Engineer: The target is the head-to-tail adaptor from Microbacterium: MAVDWITPDELPDLWDTAEGIDEDLRADMLDAAQDACEAWVPEVGDPERPRDRTIRLAQLTLVRGLWNDAIADEGGSIGGDGFDFNPPWLAREARRMMRPPRGGAPATGHEPDPEPIPESV

The starting design is a 68-residue minibinder: GKRKHKGYSPALQAASDEAFDILPEPLQDKIDDMVEELKDEDGEFSEIEEEAAIQLYRVAAKIWKAAQ

Predicted structure:
Amino acid sequence: MAVDWITPDELPDLWDTAEGIDEDLRADMLDAAQDACEAWVPEVGDPERPRDRTIRLAQLTLVRGLWNDAIADEGGSIGGDGFDFNPPWLAREARRMMRPPRGGAPATGHEPDPEPIPESV
Amino acid sequence: GKRKHKGYSPALQAASDEAFDILPEPLQDKIDDMVEELKDEDGEFSEIEEEAAIQLYRVAAKIWKAAQ
């Protein structure tokens, strides 16, 4: 449909650790992450729904988080070139991207604005 | 003993209980935190969120077994 969900065959291209993971387990992990993303994401047509590429990235982030939390990364390879580290907050961040708070917490800004980068030099 | 979870349906509680028999406590804690992040702000699960939570427990147990 709209989201190009990650397949078990392509997962190692996005995350090379997956080469060592059984293909049936890759499928289970990807399916669980997809279900979580679909639970969080607003319905198709909702103006708050994030882009498909953001949803696909959230799927990958959740899959990596599930694996790393389950095996308690014994190698200590935290803090490499970016995405080898999956802190527990990733599920919370994915939820915020998929399902913005309604009237409770401060919103990220106006819906017409993409998330601005308020940096000053 | 089994962990008590607010807002879990019987099906979700059953999935949590099954994972409890498999997962070490630190991993169970992390999965509980992830499932907590699936709840809406009222602390409730929709049907879709509940199904996703059940799958998180099941898959975490599968990953743990595969890593042994």

How does it sit?

Analyst: All structures and outcomes here are computed predictions, untested by experiment. The binder lays its second and third helices against a mostly helical surface. Its Met34, Leu56, Val59 and Ile63 cover a hydrophobic patch around target Met29 and Leu66, bordered by the acidic Asp28, Asp31, Asp35 and Asp69.

Engineer: The first round is Gln55Lys, in the third helix, where glutamine rests on target Ala32. What happens?

Analyst: It is predicted to boost binding and becomes the template, the design that later edits build on. Lysine keeps that contact and forms salt bridges with target Asp31 and Asp35, so charge pairing probably explains the gain.

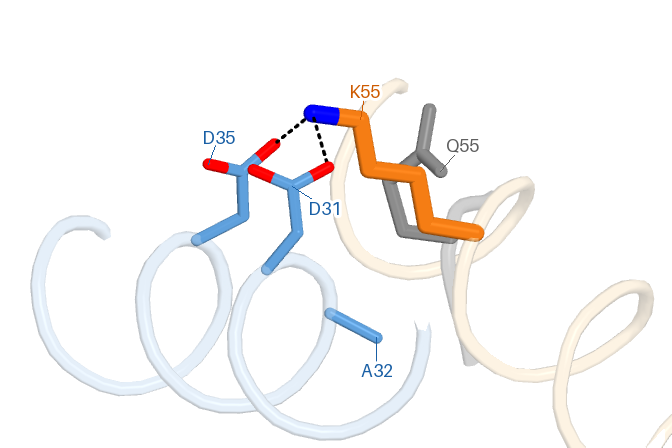
Gln55Lys, with the old side chain gray, the new one orange, and target Asp31, Ala32 and Asp35 blue. Here and below, any dashes link polar atoms that lie close in one sampled model; a bond that most other predictions lack is treated as absent in the text.

Engineer: Farther along that helix, Lys62 pairs with target Asp28. What about Lys62Leu?

Analyst: Predicted binding holds steady, and the template stays. Leucine still lies against Asp28, suggesting that this salt bridge is dispensable.

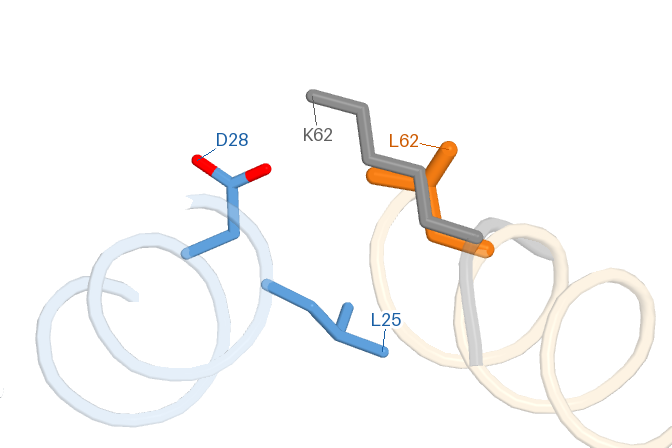
Lys62Leu beside target Leu25 and Asp28.

Engineer: Glu41Leu replaces a loop glutamate that forms a salt bridge with target Arg102. Does that matter?

Analyst: Binding is predicted to stay much the same, so the edit is left out. Leucine finds no stable partner. Salt bridges on loops often compete with water, which may be why this one adds little.

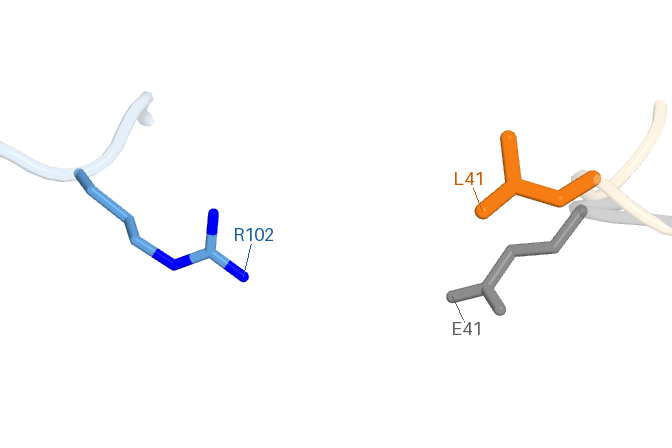
Glu41Leu near target Arg102.

Engineer: Ile31Val comes with Val59Lys. Ile31 grazes target Leu66, while Val59 sits against target Asp28, Met29 and Ala32. How does the pair fare?

Analyst: It is predicted to diminish binding sharply and is dropped. No reliable pose emerges. Burying a charge at position 59 is a plausible cause, but neither edit is tested alone.

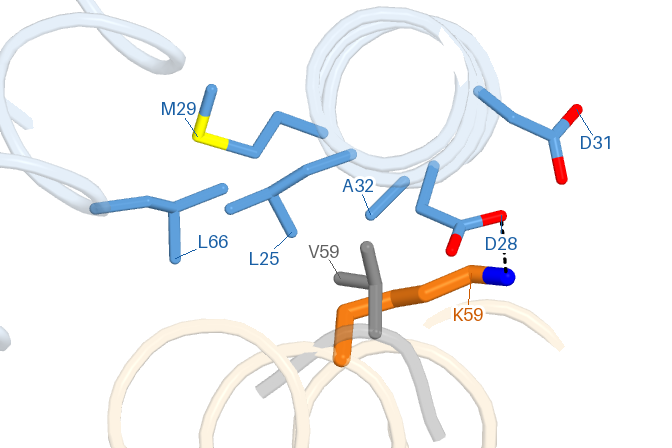
Val59Lys among target Asp28, Met29, Ala32 and Leu66.

Engineer: In the second helix, Glu37 pairs with target Arg92, and its backbone hydrogen-bonds to target Trp40 and Arg95. What does Glu37Phe do?

Analyst: It leaves predicted binding about level, and the template stands. The backbone bonds survive, and the ring lies on target Pro88 and Arg92, perhaps making up for the lost salt bridge.

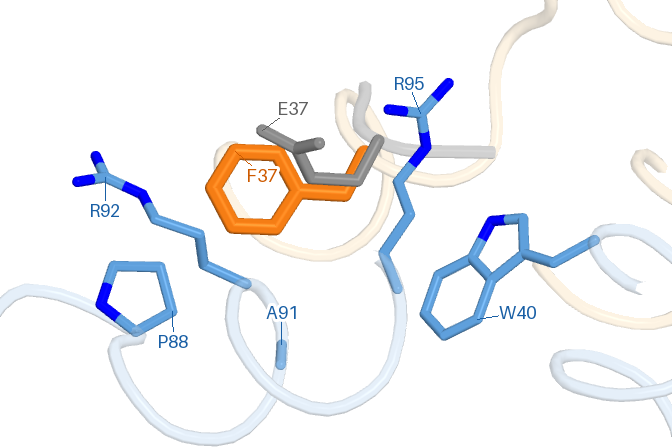
Glu37Phe with target Trp40, Pro88, Arg92 and Arg95.

Engineer: And Lys39Tyr, where the loop lysine only brushes target Arg95?

Analyst: No real change in binding is predicted, so lysine stays. Tyrosine makes no lasting contact, as expected of a peripheral position.

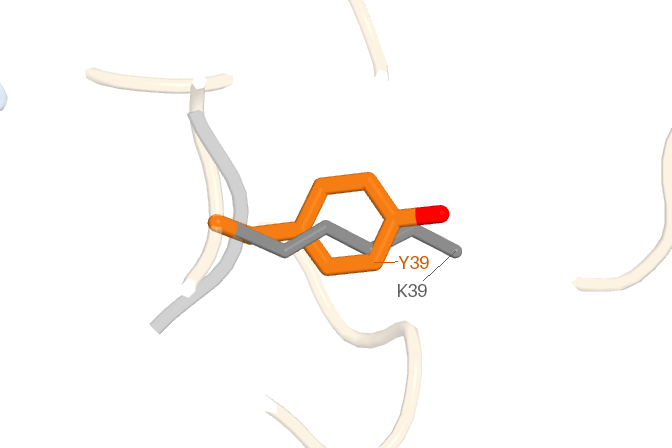
Lys39Tyr, with no target residue close enough to draw.

Engineer: Val59Leu enlarges the valine lying against target Asp28, Met29 and Ala32. What follows?

Analyst: The edit is predicted to diminish binding, and the template keeps valine. Leucine contacts target Ala32, Ala33, Leu62 and Leu66 in a shifted pose, and binder Glu37 loses its backbone bond to target Trp40. The site seems too tight to take a longer side chain without moving the binder.

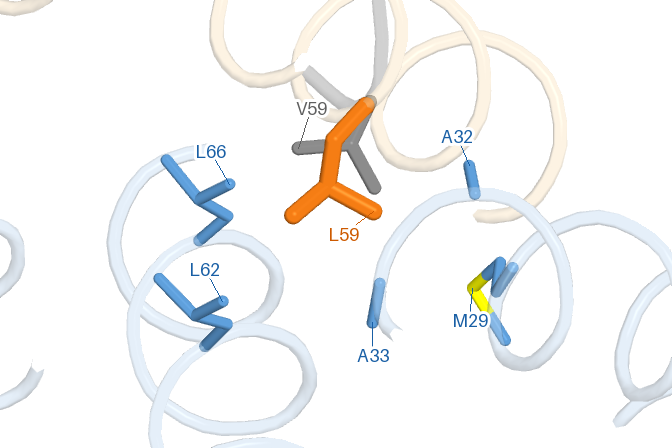
Val59Leu, with the old binder laid onto the new pose, near target Ala32, Ala33, Leu62 and Leu66.

Engineer: What about Lys30Arg with Glu41Gln? Lys30 touches target Asp69 and Pro87, and Glu41 has its bridge to target Arg102.

Analyst: Together they leave predicted binding essentially unchanged, and neither is kept. Arginine adds a salt bridge to Asp69, while glutamine hardly reaches Arg102. The effects may cancel, or both may be small.

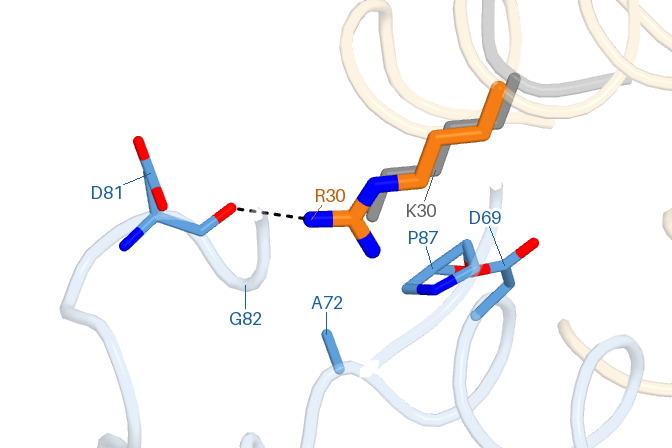
Lys30Arg beside target Asp69 and Pro87.

Engineer: Leu27, in the second helix, rests on target Asp69 and Ala70. How does Leu27Lys do?

Analyst: A boost in binding is predicted, and Lys27 joins the template. It hydrogen-bonds to the backbone of target Asp69, Ala70 and Ala72. A target helix ends there, and its free carbonyl oxygens probably suit a positively charged amine.

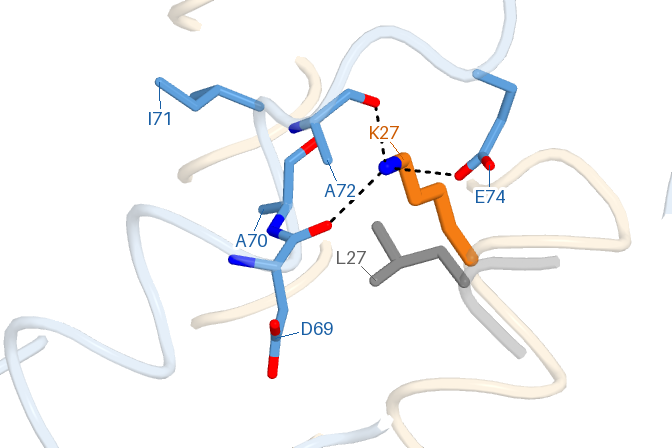
Leu27Lys with target Asp69, Ala70 and Ala72.

Engineer: Next are Met34Phe and Glu51Ala together. Met34 contacts target Leu66, Asp69, Pro88 and Ala91, while Glu51 lies near the like charge of target Asp35.

Analyst: They are predicted to diminish binding greatly, so both are discarded. The binder shifts, Phe34 meets target Phe85 and Pro87 instead, and Ala51 has no consistent partner. The rigid ring may not fit where flexible methionine does, though the pairing leaves the cause open.

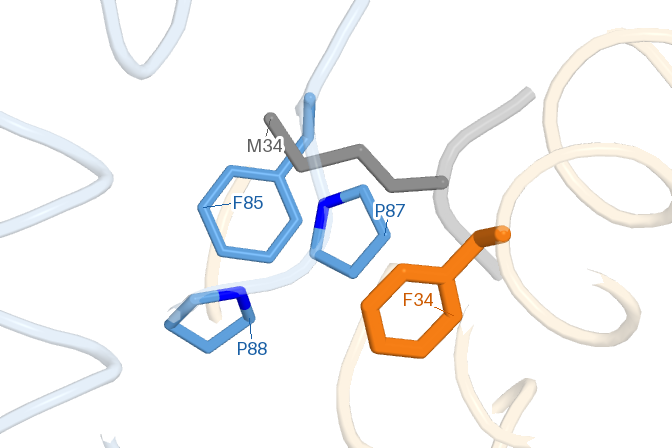
Met34Phe, with the old binder laid onto the new pose, near target Phe85, Pro87 and Pro88.

Engineer: And Lys27Met with Ala52Lys? Lys27 holds the target backbone at that helix end, and Ala52 sits against target Asp35.

Analyst: Predicted binding diminishes steeply, and the template stays. Met27 touches target Ala70 but cannot make lysine's hydrogen bonds. Lys52 forms a salt bridge with target Glu38, yet the pose moves. Lost bonds, crowding at position 52, or both could be responsible.

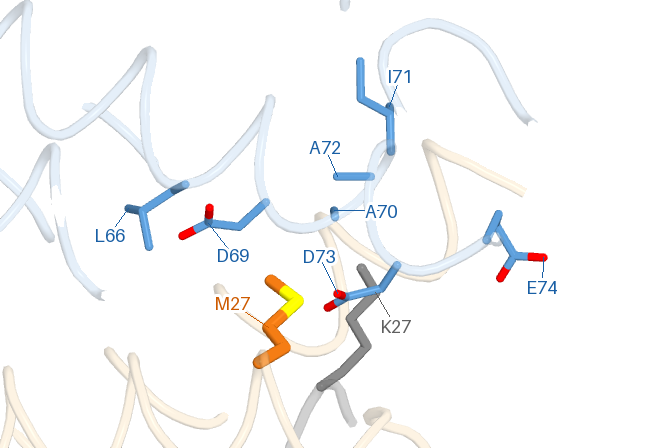
Lys27Met near target Asp69, Ala70 and Ala72.

Engineer: Glu37Gln comes with Ile63Trp. Glu37 now pairs with target Arg92 and Arg95, and Ile63 nestles among target Leu25, Met29, Leu66, Trp67 and Ala70. What is the result?

Analyst: This pair is predicted to diminish binding severely and is set aside. Glutamine keeps the backbone bonds but loses the salt bridges. Tryptophan hydrogen-bonds to the Leu25 backbone but leaves Ala70. Since position 37 tolerates losing its charge in Glu37Phe, tryptophan's bulk is the likelier cause, although it is not isolated.

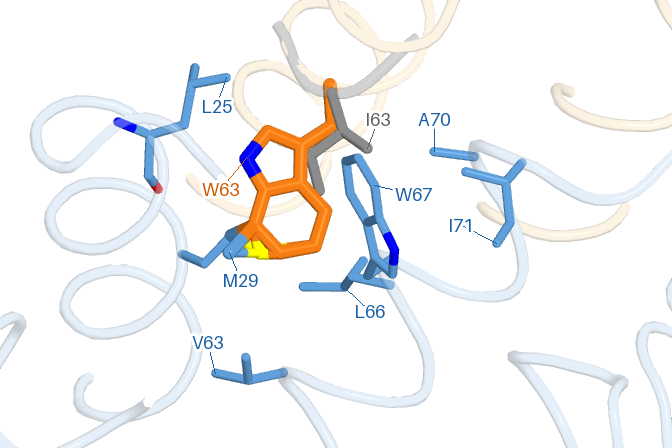
Ile63Trp among target Leu25, Met29, Leu66, Trp67 and Ala70.

Engineer: Glu49, in the third helix, just skims target Ala39 and Arg99. What does Glu49Leu bring?

Analyst: It is predicted to diminish binding and is not kept. Leucine settles on Ala39, while binder Glu37 loses its backbone bond to target Trp40 and binder Lys30 its bond to target Asn86. The added packing may come at the expense of the second helix.

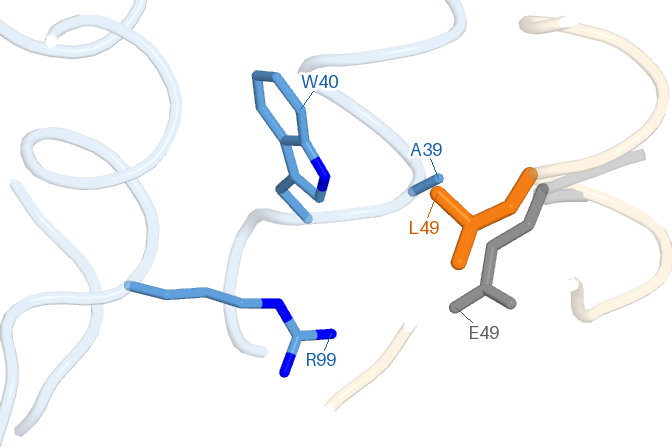
Glu49Leu beside target Ala39, Trp40 and Arg99.

Engineer: How about Pro26Lys, in the second helix, where proline leans on target Glu74?

Analyst: Predicted binding hardly moves, leaving the template as it is. Lysine only grazes Glu74, apparently too loosely for the opposite charges to help.

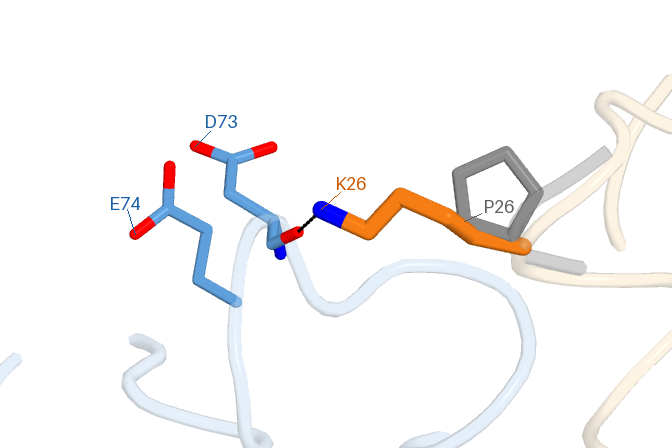
Pro26Lys near target Asp73 and Glu74.

Engineer: Now Pro26Lys is combined with Glu49Gly, replacing both the proline on target Glu74 and the glutamate skimming target Ala39 and Arg99. What then?

Analyst: The combination is predicted to boost binding, and both edits enter the template. Lys26 lightly brushes target Glu74, Ser77 and Asp84, and Gly49 scarcely meets Ala39. Pro26Lys alone is neutral, which points to Gly49 or to the two acting together. The contacts do not explain the gain.

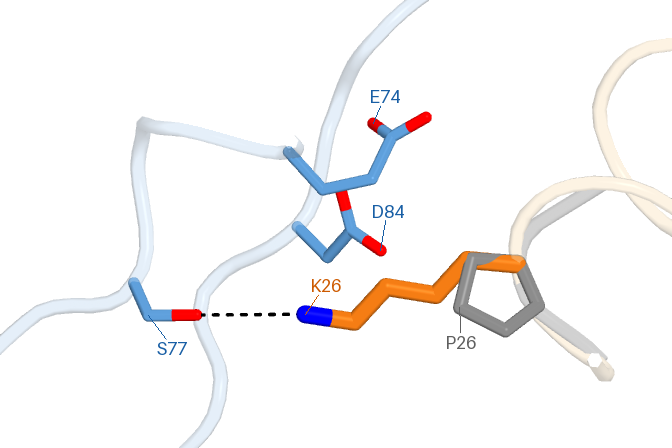
Pro26Lys with target Glu74, Ser77 and Asp84.

Engineer: Lys55Val replaces the lysine that lies over target Ala32 and pairs with target Asp31 and Asp35. How does it compare?

Analyst: Binding is predicted to diminish greatly, so lysine stays. Valine retains only the Ala32 contact, and the missing salt bridges are the likely cost.

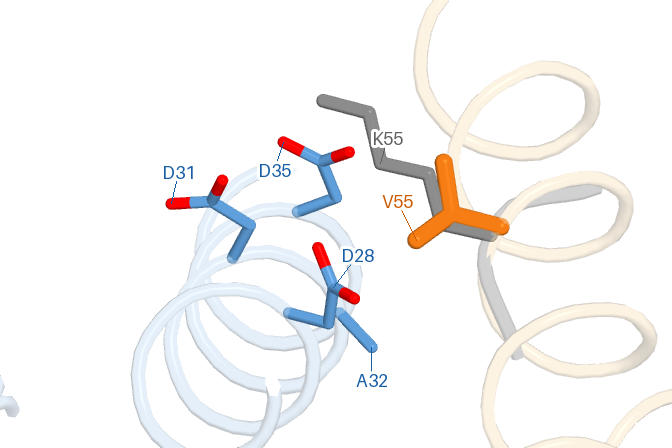
Lys55Val beside target Asp31, Ala32 and Asp35.

Engineer: What of Ile63Leu, where isoleucine fills the patch formed by target Leu25, Met29, Leu66, Trp67 and Ala70?

Analyst: The swap is predicted to diminish binding, and isoleucine remains. Leucine covers most of the patch, but both it and binder Lys27 lose their packing against Ala70. The two side chains are the same size, so their branching probably matters.

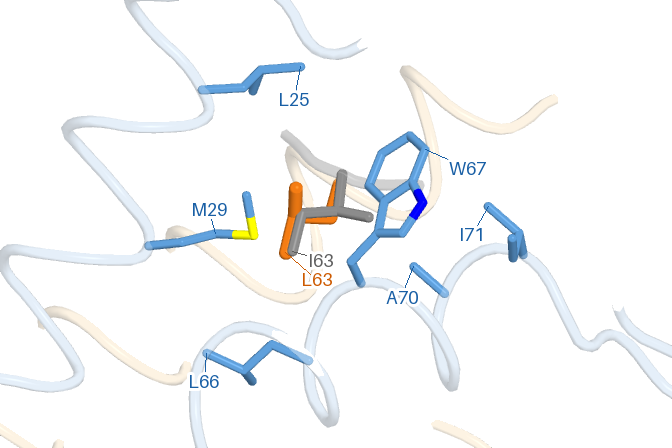
Ile63Leu among target Leu25, Met29, Leu66, Trp67 and Ala70.

Engineer: And Lys55Asn, putting a neutral polar residue where lysine pairs with target Asp31 and Asp35?

Analyst: It is predicted to diminish binding sharply, and the template holds. Asparagine touches target Ala32 and hydrogen-bonds to Asp35, but forms no salt bridge. With glutamine and valine also trailing lysine, this position appears to need a positive charge with enough reach.

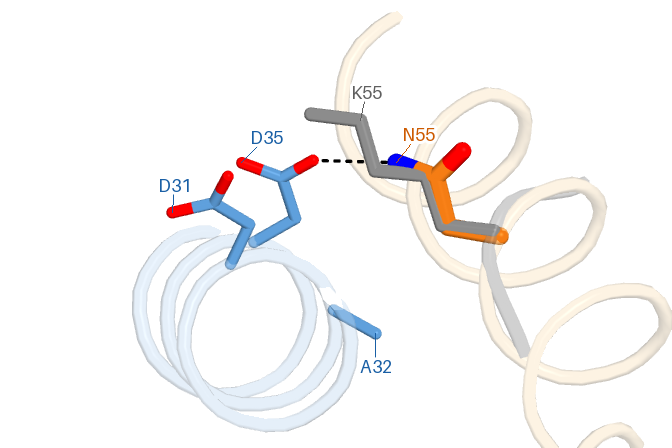
Lys55Asn with target Asp31, Ala32 and Asp35.

Engineer: Which design comes out best overall?

Analyst: The template carrying Pro26Lys, Leu27Lys, Glu49Gly and Gln55Lys. Together these are predicted to boost binding greatly over the start, with a confidently modelled interface. Its sequence is: GKRKHKGYSPALQAASDEAFDILPEKKQDKIDDMVEELKDEDGEFSEIGEEAAIKLYRVAAKIWKAAQ

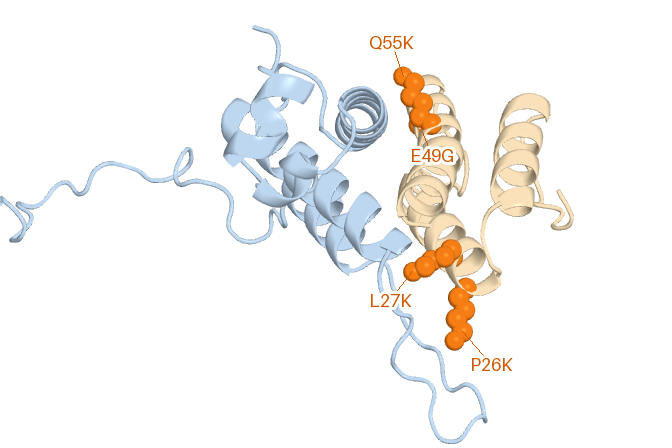
The whole final complex, with the target pale blue, the binder pale orange, and side chains that differ from the start as orange spheres.

Engineer: So what does this target want from a binder?

Analyst: The predictions favor a closely fitted hydrophobic center flanked by well-placed positive charges. Binder Lys55 should reach target Asp31 and Asp35, and binder Lys27 should donate hydrogen bonds to the target backbone at Asp69, Ala70 and Ala72. In the center, they favor compact Val59 and branched Ile63 against target Met29 and Leu66. Gly49 is favored in company with Lys26, for unclear reasons. Keeping binder Met34 and Ala52 looks prudent, though that evidence comes from paired edits.

They disfavor uncharged residues at binder position 55 and leucine at 49, 59 or 63, and probably a buried charge at 59 or a bulky ring at 63. Binder positions 39, 41 and 62 tolerate the edits tried, so a salt bridge's value seems to depend on where it sits.